The target was an SCP2 domain-containing protein from Pontibacillus yanchengensis: MNAKELYAWLERVEKRSDLGPLLKDRSLLVSFYSNAEQVCLEIDNGKLFVHNRKDSNVQVMVEADSYTLQLIWSGEMKLLKVPTHLIKMNGRYKDVLLIEALFHLSA

The starting binder was a nanobody (VHH) of 113 residues: QVQLVESGGGLVQPGRSLRLSCAASGYFAIGNRMAWYRQAPGKQRELVASISYLGSTDYADSVKGRFTISRDNGKNTVYLQMNSLKPEDTAVYYCNVYGSDYWGQGTQVTVSS

Predicted starting complex, target first:
């Protein structure tokens, strides 16, 4: 799985203090899957972590091919605008909207 | 849980080199920026170097040109190559997931004739 755009996103967000209000008092674990490989984004009280630890407490799960995930992470495609045949998602709508905003606003 | 384990410290003469290693347990924080800090007796902990997953680096002015941070993302391990060591480099060196409360226990570096 190529996660280059997710790592690049994390570098951009490190420079974005204006995104602090979106992250404050949040606890969220997002799993991204492609071909049975995963990478996770975790929000823990304003801090961001990218890891591949398997965890049953995932709030948002996104499955797509590697190319589609790269477009989401780069902000070139909004998460909720991805054609439904290219993506499988599970999670509360409010959490999905937060994730979409984080990738879109930091593009 | 996160466990960071530093190694490679020791007593060396001025002008010599040391290579520090930091191994992160499990799969945690594999995509995060990692940092080396140091703390001399009676001083505040200071950032020495940091490196992103993609290889972007930052250095304190006092170590530029002498120290090199690197990482092996396959082993989830971060290194600090310390060349041309000076007595003022004497400190406990700590590995840290940048911007977090996750720290190693530290490794002592002593540069003395």
């Amino acid at each position: 799985m190529n996660a280059k755009e997710l790592y690049a996103w994390l570098e951009r967000v490190e420079k974005r203090s204006d995104l602090g209000p979106l992250l404050k008092d949040r606890s969220l674990l997002v799993s991204f899957y492609s071909n049975a490989e995963q990478v996770c984004l975790e929000i823990d009280n304003g801090k961001l972590f990218v890891h591949n630890r398997k965890d049953s407490n995932v709030q948002v799960m996104v499955e797509a091919d590697s190319y589609t995930l790269q477009l989401i992470w780069s902000g070139e495609m909004k998460l909720l605008k991805v054609p439904t045949h290219l993506i499988k998602m599970n999670g509360r709508y409010k959490d999905v909207l937060l994730i979409e905003a984080l990738f879109h606003l930091s593009a | 849980q996160v466990q960071l384990v530093e190694s490679g410290g020791g007593l060396v003469q001025p002008g010599r080199s040391l290579r520090l290693s930091c191994a992160a347990s499990g799969y945690f924080a594999i995509g995060n920026r990692m940092a080396w800090y140091r703390q001399a007796p009676g001083k505040q902990r200071e950032l020495v170097a940091s490196i992103s997953y993609l290889g972007s680096t930052d250095y304190a002015d006092s170590v530029k040109g002498r120290f090199t941070i690197s990482r092996d993302n396959g082993k989830n391990t971060v290194y600090l190559q310390m060349n041309s060591l000076k007595p003022e480099d004497t400190a406990v060196y700590y590995c840290n997931v940048y911007g977090s409360d996750y720290w190693g226990q530290g490794t002592q570096v002593t540069v003395s004739s």

The site combined a helical face of the target, including Y7, A8, E11 and E14, with a strand running from K47 to H51 and the loop just after it. The nanobody's CDR1 loop lay along the strand and also reached the helix, while CDR2 met the helix and CDR3 met target K47 and F49. Residues are numbered sequentially along each chain, without an antibody numbering scheme.

All structures and effects described here were predicted, and none was measured. Each design was made from the best design so far and compared with it.

## Design 1: L54F

In CDR2, L54 rested against target Y7, A8 and E11. Its replacement by phenylalanine caused a large predicted loss of affinity, and the model could no longer place the binder reliably. The rigid aromatic ring may have been too bulky for a helical surface that accommodated leucine.

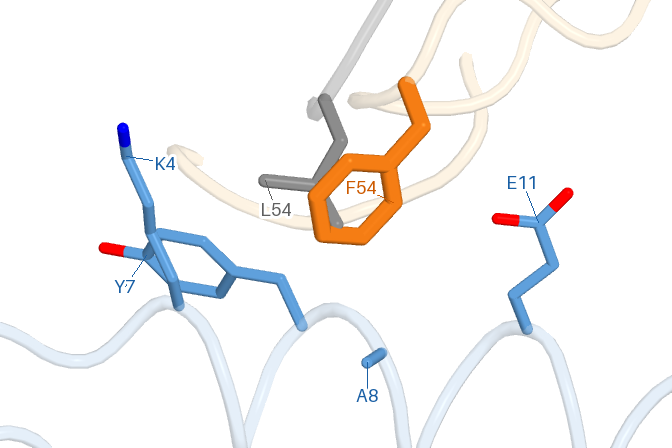
L54F is shown with the old side chain in gray, the new one in orange, and target K4, Y7, A8 and E11 in blue. The close-ups each come from a single predicted structure, whose polar contacts are dashed; the text goes by what most predictions agree on, which may be fewer bonds.

## Design 2: S52N

Binder S52, which touched target E11 and hydrogen-bonded to it, became asparagine. Predicted affinity decreased. The asparagine kept the hydrogen bond, but binder R33 switched its salt bridge from target E14 to E11, and binder L54 lost its packing against Y7 and A8. The longer side chain probably disturbed the fit along the helix, and new contacts from binder Y27 to target H51 and binder I30 to target Y7 did not compensate.

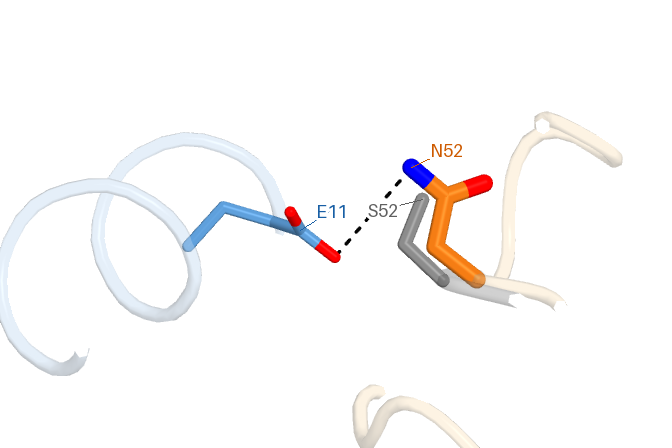
S52N is shown beside target E11.

## Design 3: R33E and G99D

Acidic residues replaced binder R33, which formed a salt bridge with target E14, and binder G99, which only grazed target K47. By the model, this design was much less likely to bind, and no dependable arrangement emerged. Repulsion between the new glutamate and target E14 is a plausible cause, although neither replacement was tested alone.

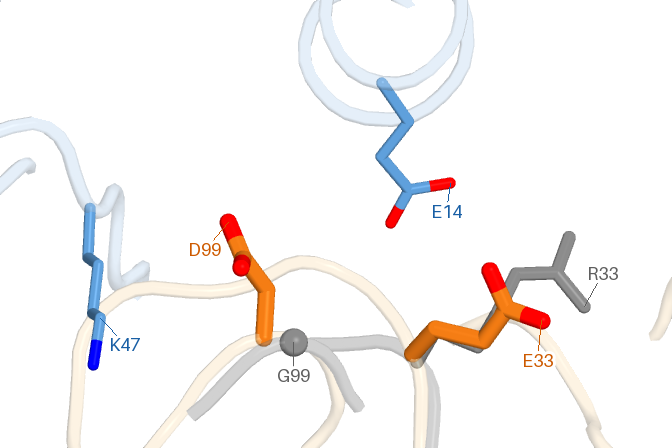
R33E and G99D are laid onto the earlier design's pose, with target E14 and K47.

## Design 4: F28D

The ring of F28 in CDR1 lay against target F49 and H51. With aspartate in its place, the nanobody was predicted to bind far more weakly, and its position became uncertain. A carboxylate is costly to remove from water, which may have made it a poor neighbor for these rings.

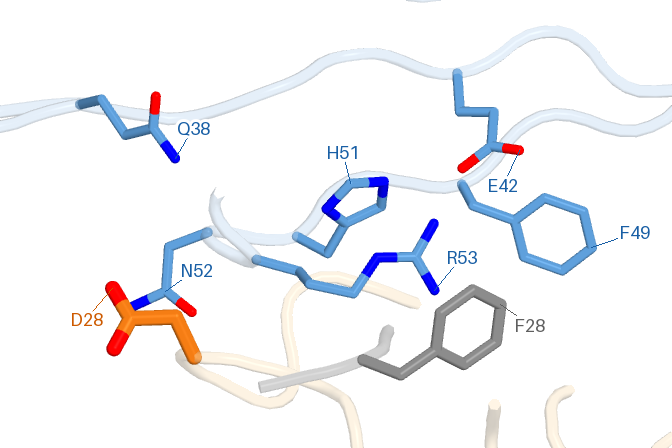
F28D is overlaid on the earlier pose, near target residues including F49, H51, N52 and R53.

## Design 5: G31Y

Tyrosine replaced binder G31, whose backbone was hydrogen-bonded to that of target V50. The result was a large predicted loss, with no well-defined complex. Glycine permits close approach and unusual backbone angles, and the pairing with the target strand may have needed either property.

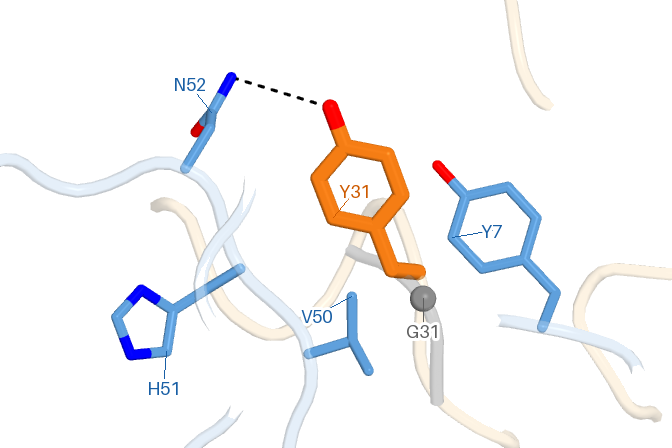
G31Y is shown with target Y7, V50, H51 and N52.

## Design 6: G31R and N32Q

Binder G31, the backbone partner of target V50, became arginine, and binder N32 became glutamine. N32 had hydrogen-bonded to the backbone of target L48 and V50 while resting against F49. Predicted affinity fell sharply, and the model found no convincing placement. Either crowding at position 31 or an overlong amide side chain at position 32 could have disrupted the bonds to the strand.

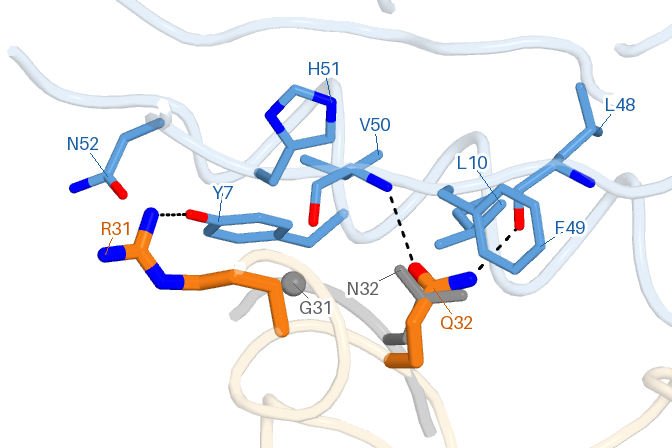
G31R and N32Q appear with target Y7, L10 and L48 through N52.

## Design 7: N32W and R33A

Tryptophan replaced binder N32, which bonded to the target strand, and alanine replaced binder R33, which paired with target E14. The model rated this design much less likely to bind and left its contacts unresolved. Both the amide and the positive charge were gone, so either change could have been responsible.

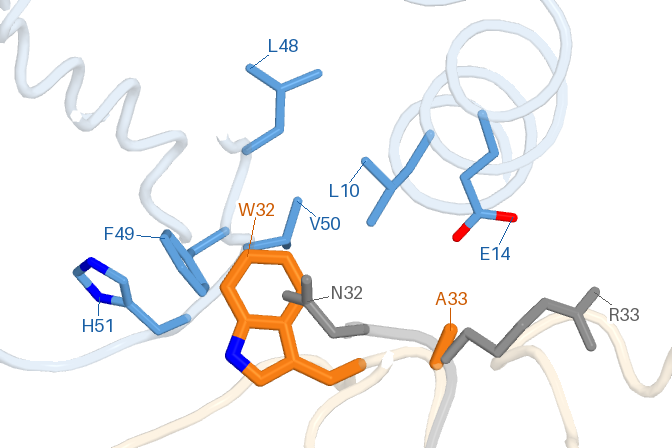
N32W and R33A are laid onto the earlier pose, with target L10, E14 and L48 through H51.

## Design 8: N32H

Binder N32, with its hydrogen bonds to target L48 and V50, was changed on its own to histidine. A large decrease in predicted affinity followed, and the binder had no reliable position. Histidine can donate and accept hydrogen bonds, but its ring probably could not reproduce the geometry of the asparagine amide.

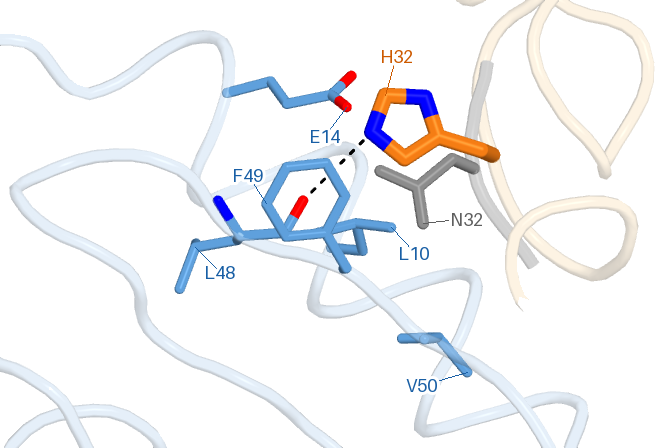
N32H is shown among target L10, E14, L48, F49 and V50.

## Design 9: N32L

Leucine took the place of binder N32 against target F49 and the adjoining backbone. This design was predicted to bind much more weakly, again without a settled complex. Because leucine is roughly the shape of asparagine but has no polar side-chain atoms, the result suggests that filling the space could not substitute for hydrogen bonding.

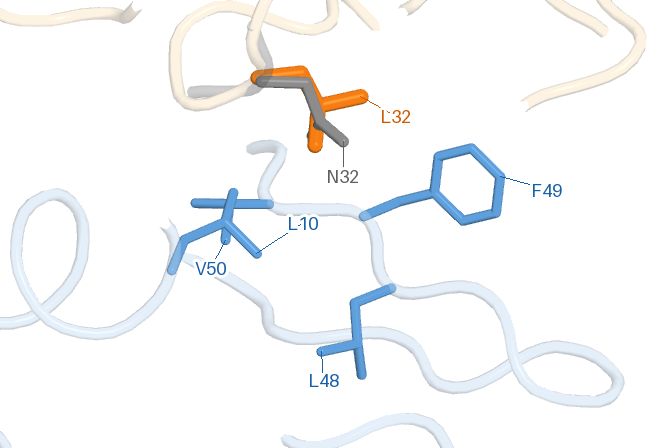
N32L is superimposed on the earlier pose, with target L10, L48, F49 and V50.

## Design 10: G99R

In CDR3, G99 made only marginal contact with target K47. Replacing it with arginine increased predicted affinity. R99 hydrogen-bonded to the backbone of target E14, near the end of the helix. Arginine's reach probably helped, and its positive charge would suit the exposed carbonyl groups typical of a helix's C-terminal end.

This became the best design so far, and G99R was carried forward. In this complex, binder F28 lay against target H51 and R53, binder I30 only brushed target V50, and binder L54 met target K4, Y7 and A8.

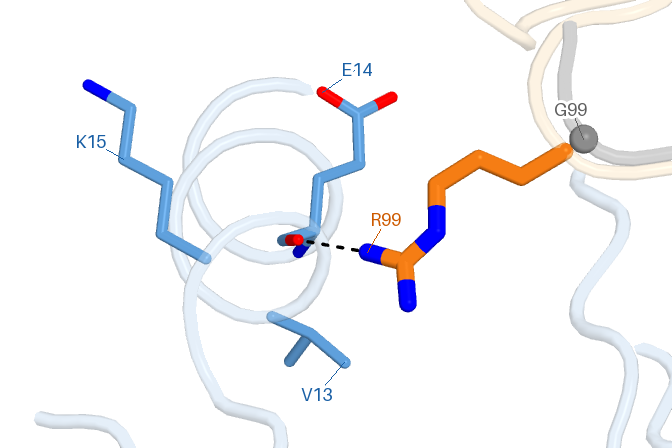
G99R is shown with target V13, E14 and K15.

## Design 11: I30L and G31D

Binder I30, in light contact with target V50, became leucine, and binder G31, bonded to the V50 backbone, became aspartate. Relative to the G99R design, the predicted loss was large, and no trustworthy placement remained. The outcome was consistent with a need for glycine at position 31, as G31Y had suggested, although I30L may have contributed.

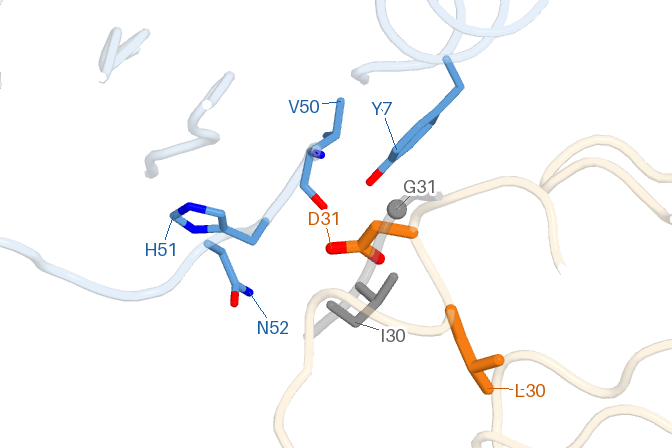
I30L and G31D appear beside target Y7, V50, H51 and N52.

## Design 12: N32Y

Binder N32 still bonded to the backbone of target L48 and V50 and touched F49. Tyrosine here made the nanobody far less likely to bind, by the model, and its contacts could not be assigned. Any benefit from an aromatic ring near target F49 was apparently too small to replace the compact amide.

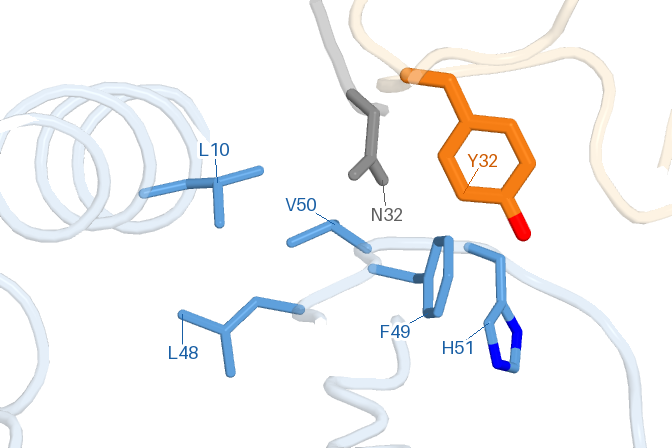
N32Y is shown with target L10 and L48 through H51.

## Design 13: L54R

Arginine replaced binder L54, which sat against target K4, Y7 and A8. Predicted affinity decreased greatly, leaving the binding geometry uncertain. Repulsion from target K4 may have played a part, but uncharged phenylalanine had also fared poorly. A preference for a smaller, aliphatic side chain would account for both results.

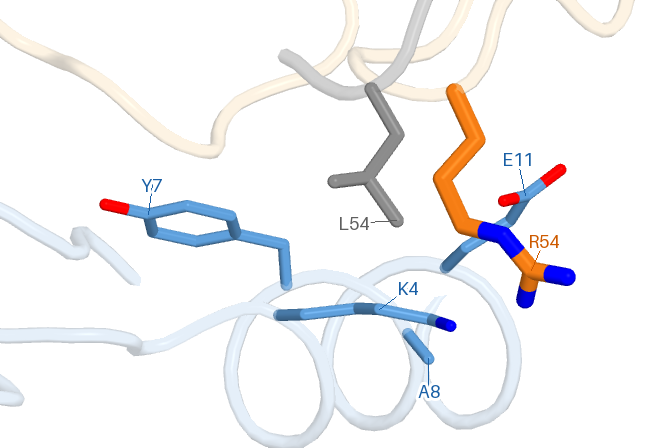
L54R is shown next to target K4, Y7, A8 and E11.

## Design 14: F28G and I30S

Binder F28, lying against target H51 and R53, became glycine, and binder I30, scarcely touching target V50, became serine. The design was predicted to bind more tightly. G28 only skimmed target F49, H51 and R53, whereas S30 made a backbone hydrogen bond with target V50, as I30 had in the starting design.

Smaller residues may have let CDR1 settle against the strand, though neither replacement can be credited alone. The F28 ring was dispensable in this setting, which hints that the earlier F28D result owed something to the added charge. Both replacements joined G99R in the best design so far.

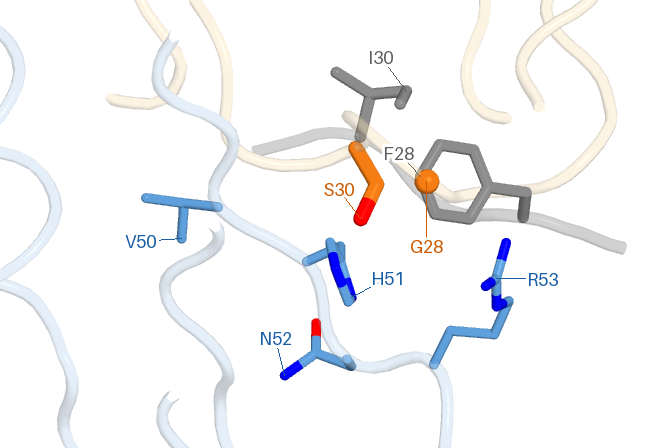
F28G and I30S are shown with target V50, H51, N52 and R53, with the old binder laid onto the new pose.

## Design 15: S100N and D101H

In CDR3, asparagine replaced S100, which touched target F49, and histidine replaced D101, which formed a salt bridge with target K47. The pair produced a large predicted loss. N100 lay against target K47 and F49, but H101 had no persistent contact. Binder R99 gained a backbone hydrogen bond to target K47 and lost its packing against E14, while binder L54 lost its packing against target K4. The missing salt bridge is a likely contributor, although its effect was not isolated.

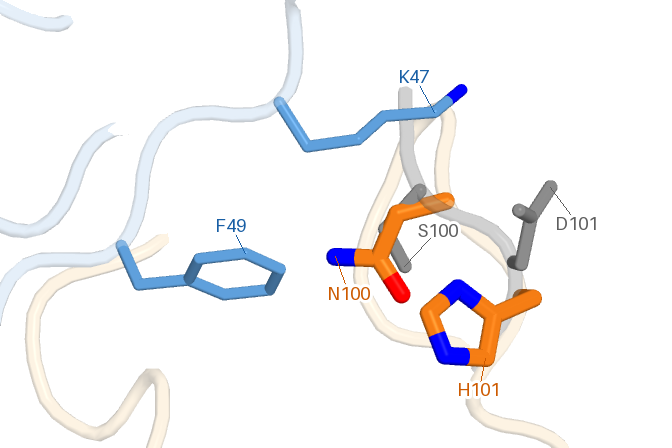
S100N and D101H appear with target K47 and F49.

## Design 16: S56H and Y98L

Binder S56, at the edge of contact with target E11, became histidine, and binder Y98, resting on target E14, became leucine. Much weaker binding was predicted. H56 gained a hydrogen bond to target E11, but L98 made no lasting contact, and binder L54 no longer packed against target K4. Losing the broad tyrosine surface may have outweighed the new bond, or histidine may have displaced CDR2.

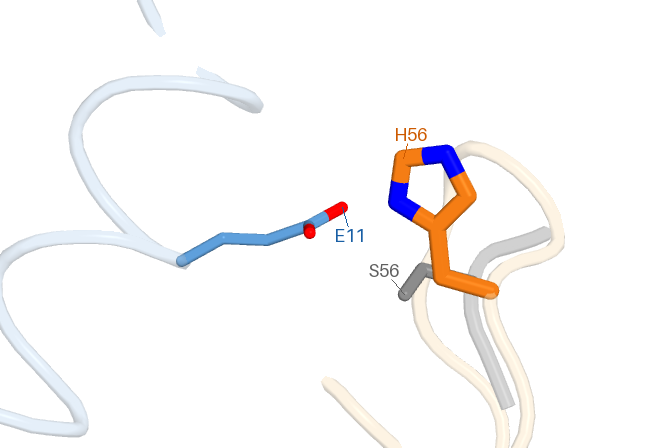
S56H is shown beside target E11.

## Design 17: S30K and D101L

Lysine replaced binder S30, a backbone partner of target V50, and leucine replaced binder D101, the charge partner of target K47. Predicted affinity dropped steeply, and the model could not settle on a complex. A long side chain may have crowded the strand, and leucine could not form the salt bridge. The two effects could not be separated.

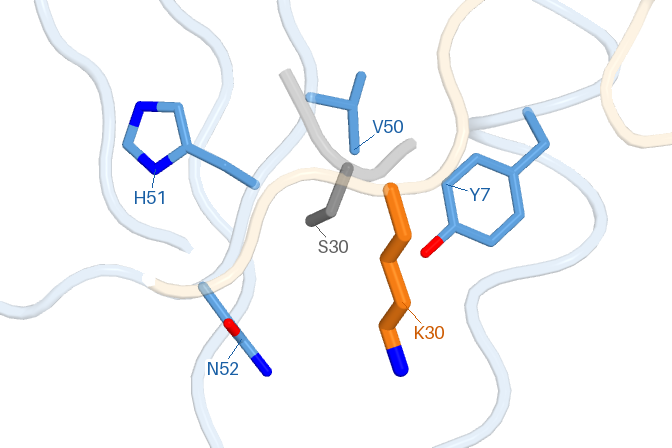
S30K is shown with target Y7, V50, H51 and N52.

## The best design and what the target favored

Design 14, carrying F28G, I30S and G99R, was the best overall. By the model, it was far more likely to bind than the starting nanobody, and its interface was predicted with confidence.

Its sequence was: QVQLVESGGGLVQPGRSLRLSCAASGYGASGNRMAWYRQAPGKQRELVASISYLGSTDYADSVKGRFTISRDNGKNTVYLQMNSLKPEDTAVYYCNVYRSDYWGQGTQVTVSS

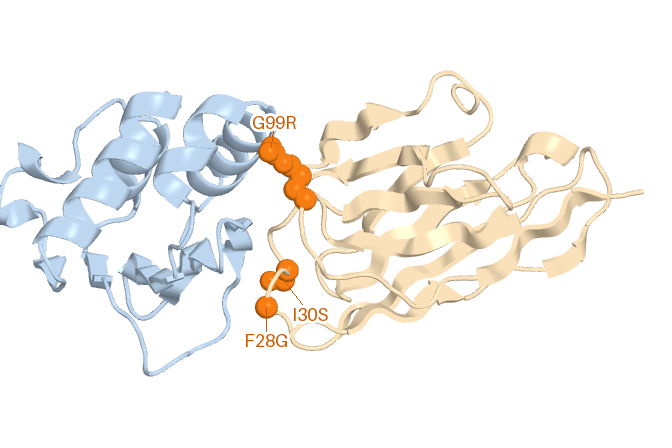
The final complex is shown with the target in pale blue, the binder in pale orange, and the side chains that differ from the start as orange spheres.

Along the target strand, the predictions favored a compact CDR1. Binder S30 and G31 paired with the backbone of target V50, and the amide of binder N32 bonded to the backbone of L48 and V50. Every design that altered G31 or N32 suffered a large predicted loss. Glycine at position 28 and serine at position 30 were favored as a pair.

Along the helix, the favored binder had a small hydroxyl side chain at position 52 for target E11, with Y53 against target Y7 and the aliphatic L54 against K4, Y7 and A8. Target E14 was held by the charge of binder R33, the ring of Y98 and a hydrogen bond from R99, the only replacement to give a predicted gain on its own. Back at the strand, binder V97, S100 and Y102 covered target F49, and the acidic D101 paired with target K47. The evidence for keeping binder R33, Y98, S100 and D101 came only from paired replacements, and Y53, V97 and Y102 were never varied.

The predictions therefore favored keeping the backbone pairing and the salt bridges, with arginine at binder position 99 to reach the end of the helix. They argued against a side chain at binder position 31, aromatic or nonpolar substitutes at 32, aspartate at 28, and larger residues at 52 or 54.